# Nanobody design against a Deinococcus RHS repeat protein

Target, an RHS repeat protein from Deinococcus: MGGLRVCERGDTTYLLDRSGRVRSLTYARLVPDNRLWVRQSYDRAGRLTGLSVNWSGFAGRLLDVRGSFDARGRLVKETGFRARGVTTPLGSYLRAVPRGLTC

Starting nanobody, numbered sequentially along the chain: QLQLVESGGGLVQAGGSMRLSCAASGTITFDIMGWHRQAPGKQRELVARIISGSTYYDDSVKGRFTISRDNTKNTVYLQMNSLKVEDTAVYYCAAAKPFTPDDPDSGKSYWGQGTQVTVSS

Predicted structure:
């Protein structure tokens, strides 16, 4: 990905384009028996377009889900794997881009 | 002060039955509970789990083992029928809350100290 700059803040990694807009936001929670990975994708206009959530651990594979967003920012499609009994809404994994992110 | 305490293990002959229990102390209610086992020289493996009443079983135990839960006592059970020598292992109870982005304790797992199940032929 030519032209993207990496910016790390806490447990979150941002990829920024040349104008400073966030194109990717990734965070993880890594504990000995459970791991969560979340990736948020943005287009050149800075609109959220995608969300990927992966959660596995001692209870096996629990989430491997991708969500797509329309131009108005609404979740319009969820695909992938969700273990029965795991009811957490996909949007609850979203993190906001901080105002004034500087790197 | 949270503890998971297994009970019910021991020696049983092949073809027999055994029921394991695991009680969680404290006030935390877990959404995810399950049983793992570790045979000598092997990696720990998931045997069964229960998430909000939905169950899952490893293929090696499906039809023979039943996981169930008593939420009023914060207790999970493993009923093991038609036991085989290859079921011999230390059985561990485990519990967790689901990951949520704003809860720093989410995703944390708790394990019991294990109970030995030995199946003799």
């Amino acid at each position: 990905m030519g032209g993207l700059r990496v910016c790390e803040r806490g447990d979150t990694t941002y990829l920024l384009d040349r104008s400073g807009r966030v194109r990717s936001l990734t965070y993880a929670r890594l504990v000995p028996d459970n791991r969560l990975w979340v990736r948020q994708s943005y287009d050149r206009a800075g609109r959220l377009t995608g969300l990927s959530v992966n959660w596995s651990g001692f209870a096996g594979r629990l989430l491997d889900v991708r969500g797509s967003f329309d131009a108005r920012g609404r979740l319009v499609k969820e695909t992938g794997f969700r273990a029965r009994g795991v009811t957490t809404p996909l949007g609850s994994y979203l993190r906001a881009v901080p105002r004034g992110l500087t790197c | 002060q949270l503890q998971l305490v297994e009970s019910g293990g021991g020696l049983v002959q092949a073809g027999g039955s055994m029921r394991l229990s695991c009680a969680a102390s404290g006030t935390i209610t877990f959404d995810i509970m399950g049983w793992h086992r570790q045979a000598p020289g092997k990696q720990r493996e998931l045997v069964a789990r229960i998430i909000s009443g939905s169950t899952y079983y490893d293929d090696s135990v499906k039809g023979r083992f039943t996981i169930s839960r008593d939420n009023t006592k914060n207790t999970v059970y493993l009923q093991m029928n038609s036991l085989k020598v290859e079921d011999t292992a230390v059985y561990y109870c485990a519990a967790a809350k689901p990951f949520t982005p704003d809860d720093p304790d989410s995703g944390k797992s708790y394990w019991g100290q294990g109970t030995q199940v030995t199946v003799s032929s």

All structures were modelled, so every effect on binding is a prediction rather than a measurement.

## CDR2 at the Gly85 loop

The first design made the replacement I51L in CDR2, where the binder's Ile51 rested against target Gly85 and Val86. Computationally, the binder carrying I51L bound unfavorably compared with the starting nanobody, which remained the working design. The complex could not be placed reliably, so contacts offered no explanation. Leucine has the same size as isoleucine, suggesting that the branching of the side chain mattered.

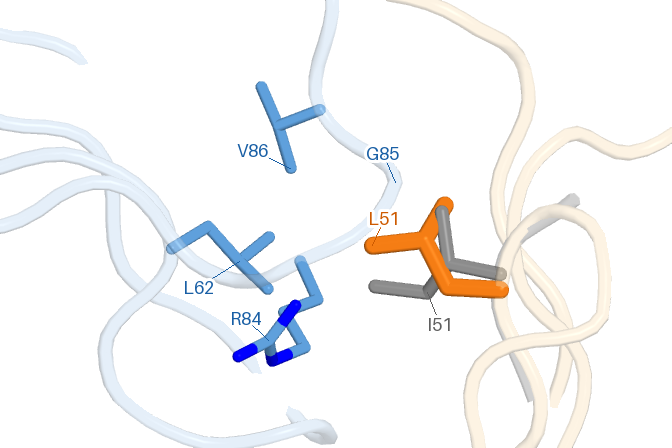
I51L near target Leu62, Arg84, Gly85 and Val86, with the old side chain gray, the new one orange and target residues blue. Here and below, any dashes link polar atoms that lie close in one sampled model; the text goes by what most predictions agree on, which may be fewer bonds.

## CDR3 along Tyr93 and Phe58

P101A replaced a CDR3 proline that lay against target Ser92 and Tyr93 and hydrogen-bonded through its backbone to Arg29. Following P101A, the target was predicted to be bound better, and this became the working design. Ala101 still touched Tyr93, but its backbone now bonded to target Arg95. Binder Asp102 gained a salt bridge to Arg95, and the backbones of binder Pro104 and Ser106 engaged Arg29. Removing the proline ring probably let the loop settle between the two arginines.

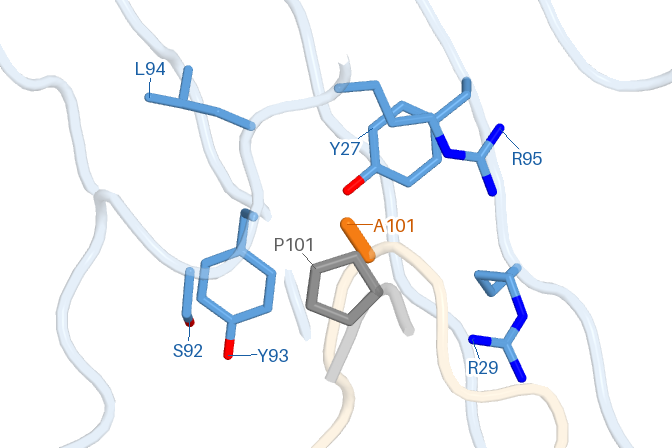
P101A with target Arg29, Ser92, Tyr93 and Arg95.

A96I enlarged a CDR3 alanine that sat against target Phe58. According to the structural model, A96I decreased binding, and it was dropped. Ile96 reached both Trp55 and Phe58 of the target, but binder Ile32 lost Phe58, binder Phe99 lost Arg35, and binder Thr100 lost its bond to Arg29. Despite some gains elsewhere, the branched side chain seemed to displace its neighbours.

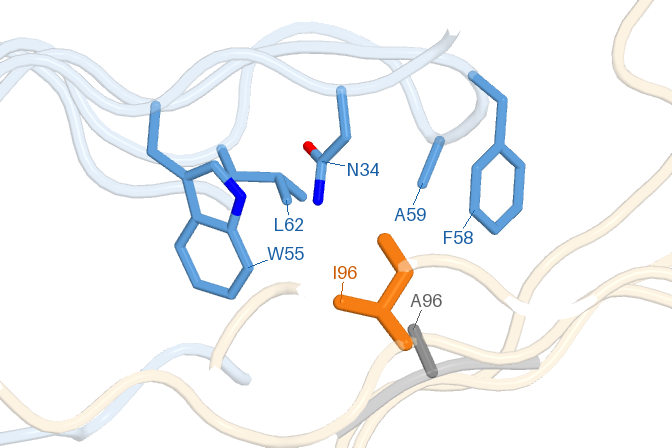
A96I with target Asn34, Trp55 and Phe58.

A101Y put an aromatic ring where binder Ala101 touched target Tyr93 and bonded to Arg95. The binder with A101Y was predicted to underperform the working design, so alanine stayed. Tyr101 lay against target Tyr27 and Arg95, its backbone bond reverted to Arg29, and the salt bridge from binder Asp102 disappeared. The ring probably disturbed the loop arrangement that alanine allowed.

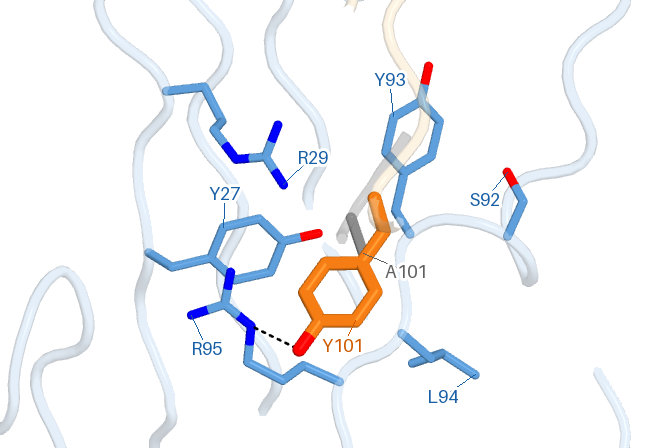
A101Y with target Tyr27, Arg29, Tyr93 and Arg95.

## The Gly85 and Asp33 loops

S52Y replaced a CDR2 serine that touched target Gly85 and hydrogen-bonded to its backbone. For S52Y, computed binding was lower, and serine was retained. Tyr52 only grazed target Gly85 and Thr87, and binder Asp102 again lost its salt bridge. Tyrosine was probably too long to offer its hydroxyl to so close a backbone.

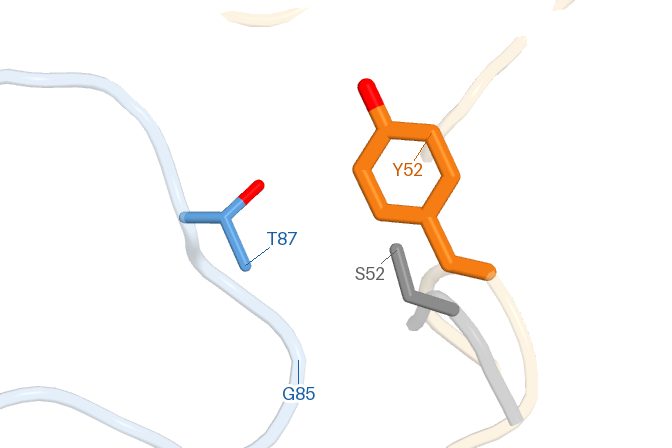
S52Y beside target Gly85 and Thr87.

S109Q lengthened a CDR3 serine that bonded to the backbone of target Pro32 and touched Phe58. The S109Q variant was about the same as the working design in predicted binding and was not kept. Gln109 bonded to the backbones of target Asp33 and Phe58 and contacted Asn34, Gly57 and Phe58. These gains may have been offset, since binder Trp111 lost its bond to Asp33 and binder Asp102 its salt bridge.

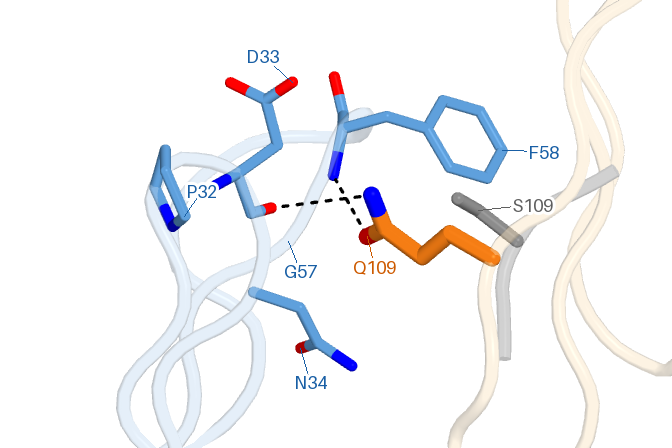
S109Q among target Pro32, Asp33, Asn34, Gly57 and Phe58.

I51F+D103W introduced two aromatics, one for the isoleucine against target Gly85 and Val86, the other for an aspartate whose backbone bonded to target Arg29. Computationally, the binder carrying this pair bound far less favorably than the working design, and both were discarded. No trustworthy pose emerged. The result echoed I51L, but neither replacement could be blamed separately.

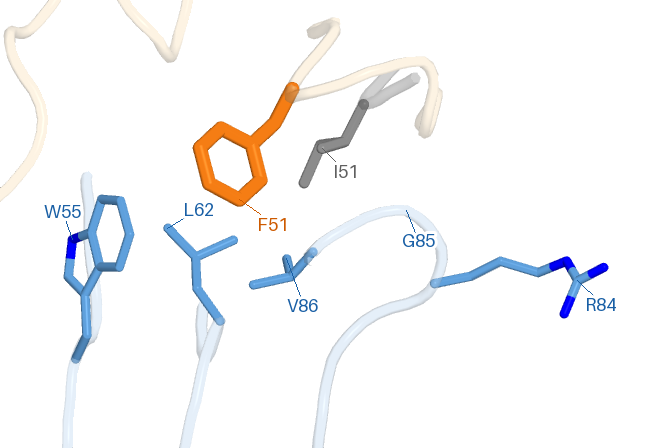
I51F near target Trp55, Leu62, Gly85 and Val86.

## CDR3 between Arg95 and Arg29

D102Y replaced the binder aspartate that formed the salt bridge with target Arg95. Following D102Y, the target was expected to be bound better, and the replacement joined P101A in the working design. Tyr102 lay against Arg95 and hydrogen-bonded to the backbone of target Ala96. Aromatic rings pair well with arginine, and this contact plus the new bond apparently outweighed the charge pair.

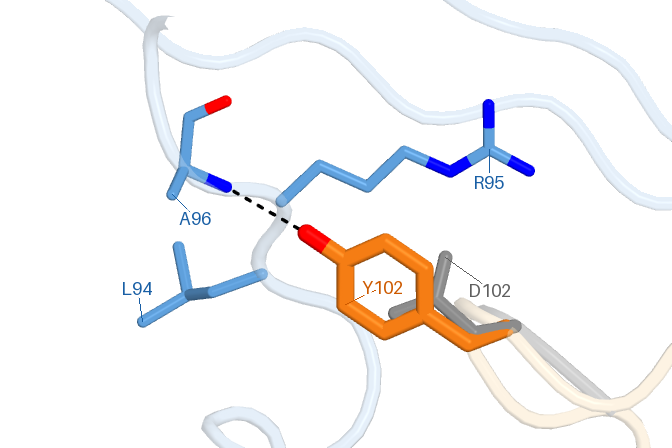
D102Y with target Leu94, Arg95 and Ala96.

P104S removed a CDR3 proline whose backbone bonded to target Arg29. According to the structural model, P104S left binding essentially unaffected, and proline stayed. Ser104 made the same bond, which suggested that the main chain did the work here.

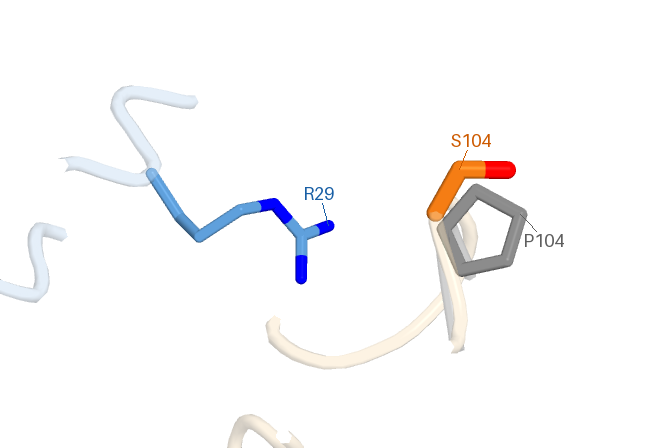
P104S beside target Arg29.

S106Y replaced a binder serine that bonded to target Arg29 through both backbone and side chain. The binder with S106Y roughly matched the working design in predicted binding and was set aside. Tyr106 kept a hydrogen bond to Arg29 and leaned on Arg29 and target Leu36. However, binder Phe99, Asp103 and Ser109 lost contacts with target Val31, Arg29 and Pro32, respectively, plausibly cancelling the added packing.

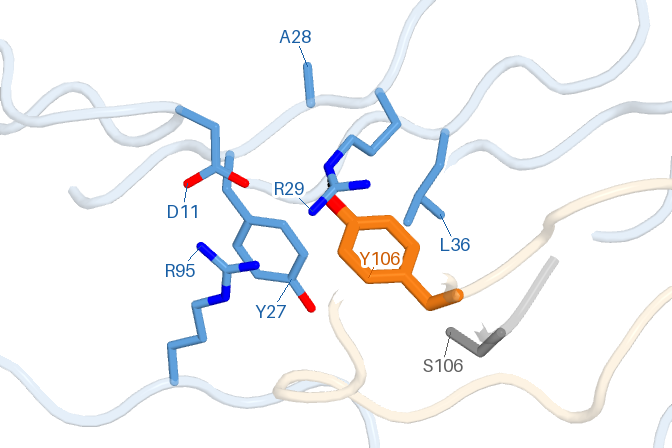
S106Y with target Tyr27, Arg29, Leu36 and Arg95.

## CDR2 and CDR3 from Gly85 to Arg29

S52N+D103S changed the serine bonded to the backbone of target Gly85 and the aspartate whose own backbone bonded to target Arg29. For this pair, modelled binding was higher, and both entered the working design. Asn52 and Ser103 preserved those contacts while CDR3 rearranged. Binder Pro98 moved from target Trp55 to Thr88, binder Thr100 gained target Ser92 and Tyr93, and binder Pro104 and Ser106 lost their backbone bonds to Arg29. These exchanges did not clearly explain the gain, and neither replacement was tested alone.

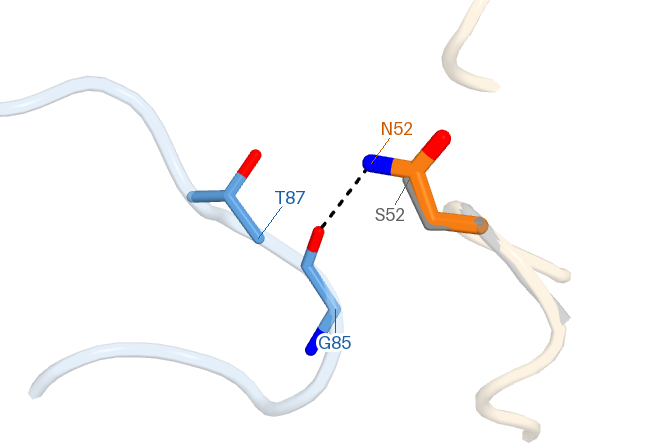
S52N beside target Gly85 and Thr87.

I51Y+F99H altered the isoleucine on target Gly85 and Val86 and a phenylalanine nestled among target Arg29, Asn34, Arg35, Leu36 and Trp55. This variant was predicted to be a far weaker binder than the working design and was rejected. Tyr51 added contact with Trp55 and a bond to target Thr88, while His99 bonded to Asn34 but lost Arg35. Binder Thr100 also lost its bond to Arg29. The new polar contacts may not have repaid the loss of phenylalanine's hydrophobic ring, although bulk at position 51 could equally have been responsible.

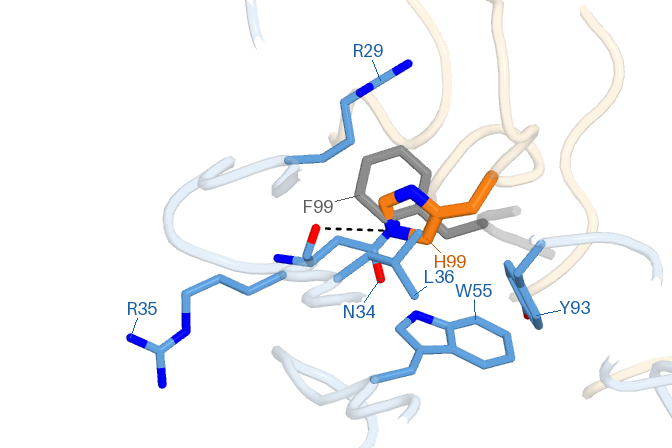
F99H among target Arg29, Asn34, Arg35, Leu36 and Trp55.

## The CDR3 tip at Tyr93 to Ala96

Y102I+D105E replaced the tyrosine that engaged target Arg95 and Ala96, along with an aspartate that had no lasting target contact. Computationally, the binder carrying both bound unfavorably compared with the working design, which was retained. Neither Ile102 nor Glu105 held on to the target, and binder Thr100 lost target Arg29 and Ser92. Loss of the tyrosine was the likelier cause, though it was not isolated.

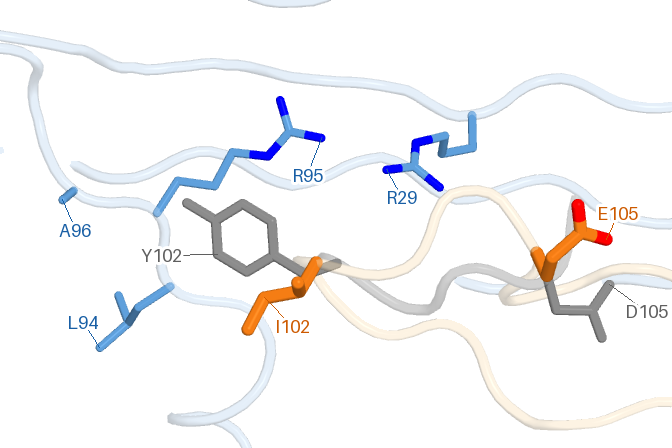
Y102I+D105E with target Arg29, Arg95 and Ala96.

Y102F+S106T removed the hydroxyl from the same tyrosine on Arg95 and Ala96 and added a methyl to a serine that now only brushed target Val31. Following these replacements, the target was predicted to be bound far worse, and neither was kept. Phe102 left Arg95 and Ala96 and merely skimmed target Ser92, while Thr106 hardly reached Arg29. The hydroxyl may have anchored the ring, but threonine could also have contributed to the loss.

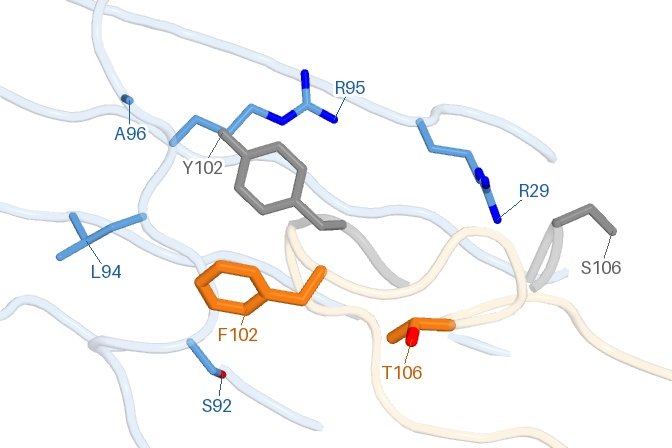
Y102F+S106T with target Arg29, Ser92, Arg95 and Ala96.

A101Q+S106L enlarged that serine near Val31 and the alanine that touched target Tyr93 and made backbone bonds with Ser92 and Arg95. According to the structural model, the pair decreased binding, and it was dropped. Gln101 made no stable contact, although the backbone of Leu106 bonded to target Asn34. Together with A101Y, this suggested little room at position 101, without clearing the leucine of a role.

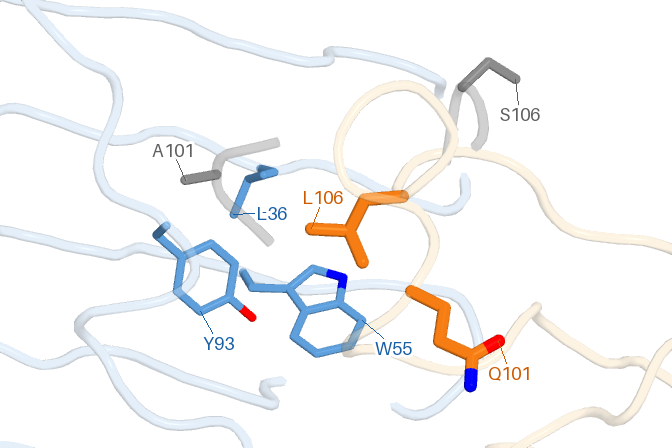
A101Q+S106L with target Leu36, Trp55 and Tyr93, the old binder laid onto the new pose.

## CDR3 near Trp55 and Thr88

P98A replaced a CDR3 proline that rested on target Thr88. The binder with P98A was predicted to outbind the working design and took its place. Ala98 contacted target Trp55, binder Arg49 gained target Leu62, and binder Pro104 and Ser106 recovered their backbone bonds to Arg29. In exchange, binder Thr100 left target Ser92 and Tyr93, and Ala101 lost its bond to Ser92. As with P101A, a less constrained backbone probably helped the loop seat itself.

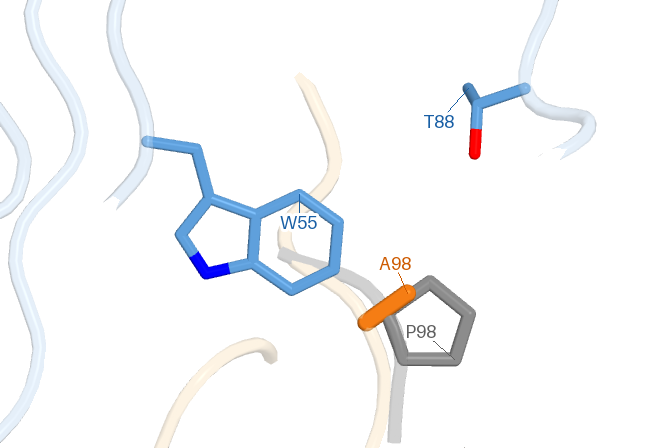
P98A with target Trp55 and Thr88.

## The whole interface

The best design carried S52N+P98A+P101A+D102Y+D103S. It was predicted to bind far better than the starting nanobody, with a confidently modelled interface.

Final sequence: QLQLVESGGGLVQAGGSMRLSCAASGTITFDIMGWHRQAPGKQRELVARIINGSTYYDDSVKGRFTISRDNTKNTVYLQMNSLKVEDTAVYYCAAAKAFTAYSPDSGKSYWGQGTQVTVSS

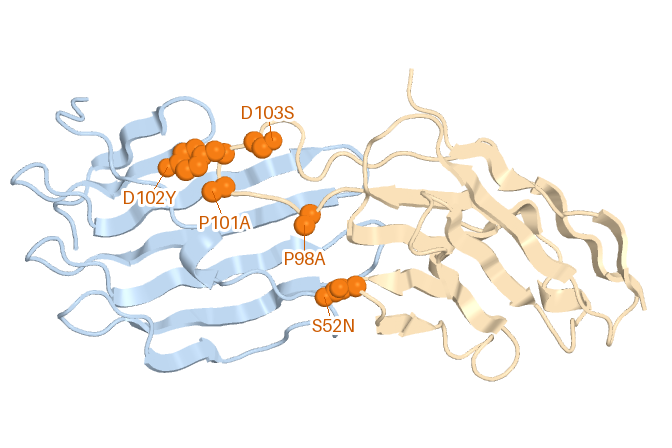
The final complex, with the target pale blue, the binder pale orange and side chains that differ from the start as orange spheres.

The predictions favored a CDR3 whose backbone could hydrogen-bond to target Arg29 and Arg95, with alanine at binder positions 98 and 101 and tyrosine at 102. They favored keeping binder Phe99 against target Leu36 and Trp55, and a small Ala96 against target Phe58. Binder Ile32, His36, Ala94 and Trp111 also surrounded Phe58 but were never varied. In CDR2, the preference was for isoleucine at 51 and a short polar residue at 52.

Serine at binder position 104, tyrosine at 106 and glutamine at 109 were tolerated without predicted benefit. The predictions argued against bulk at 52, 96 and 101 and against replacing Ile51. On the less direct evidence of paired replacements, they also disfavored giving up Phe99 or Tyr102. Larger side chains often gained local contacts while costing others, so the modelled fit of the whole loop was the better guide.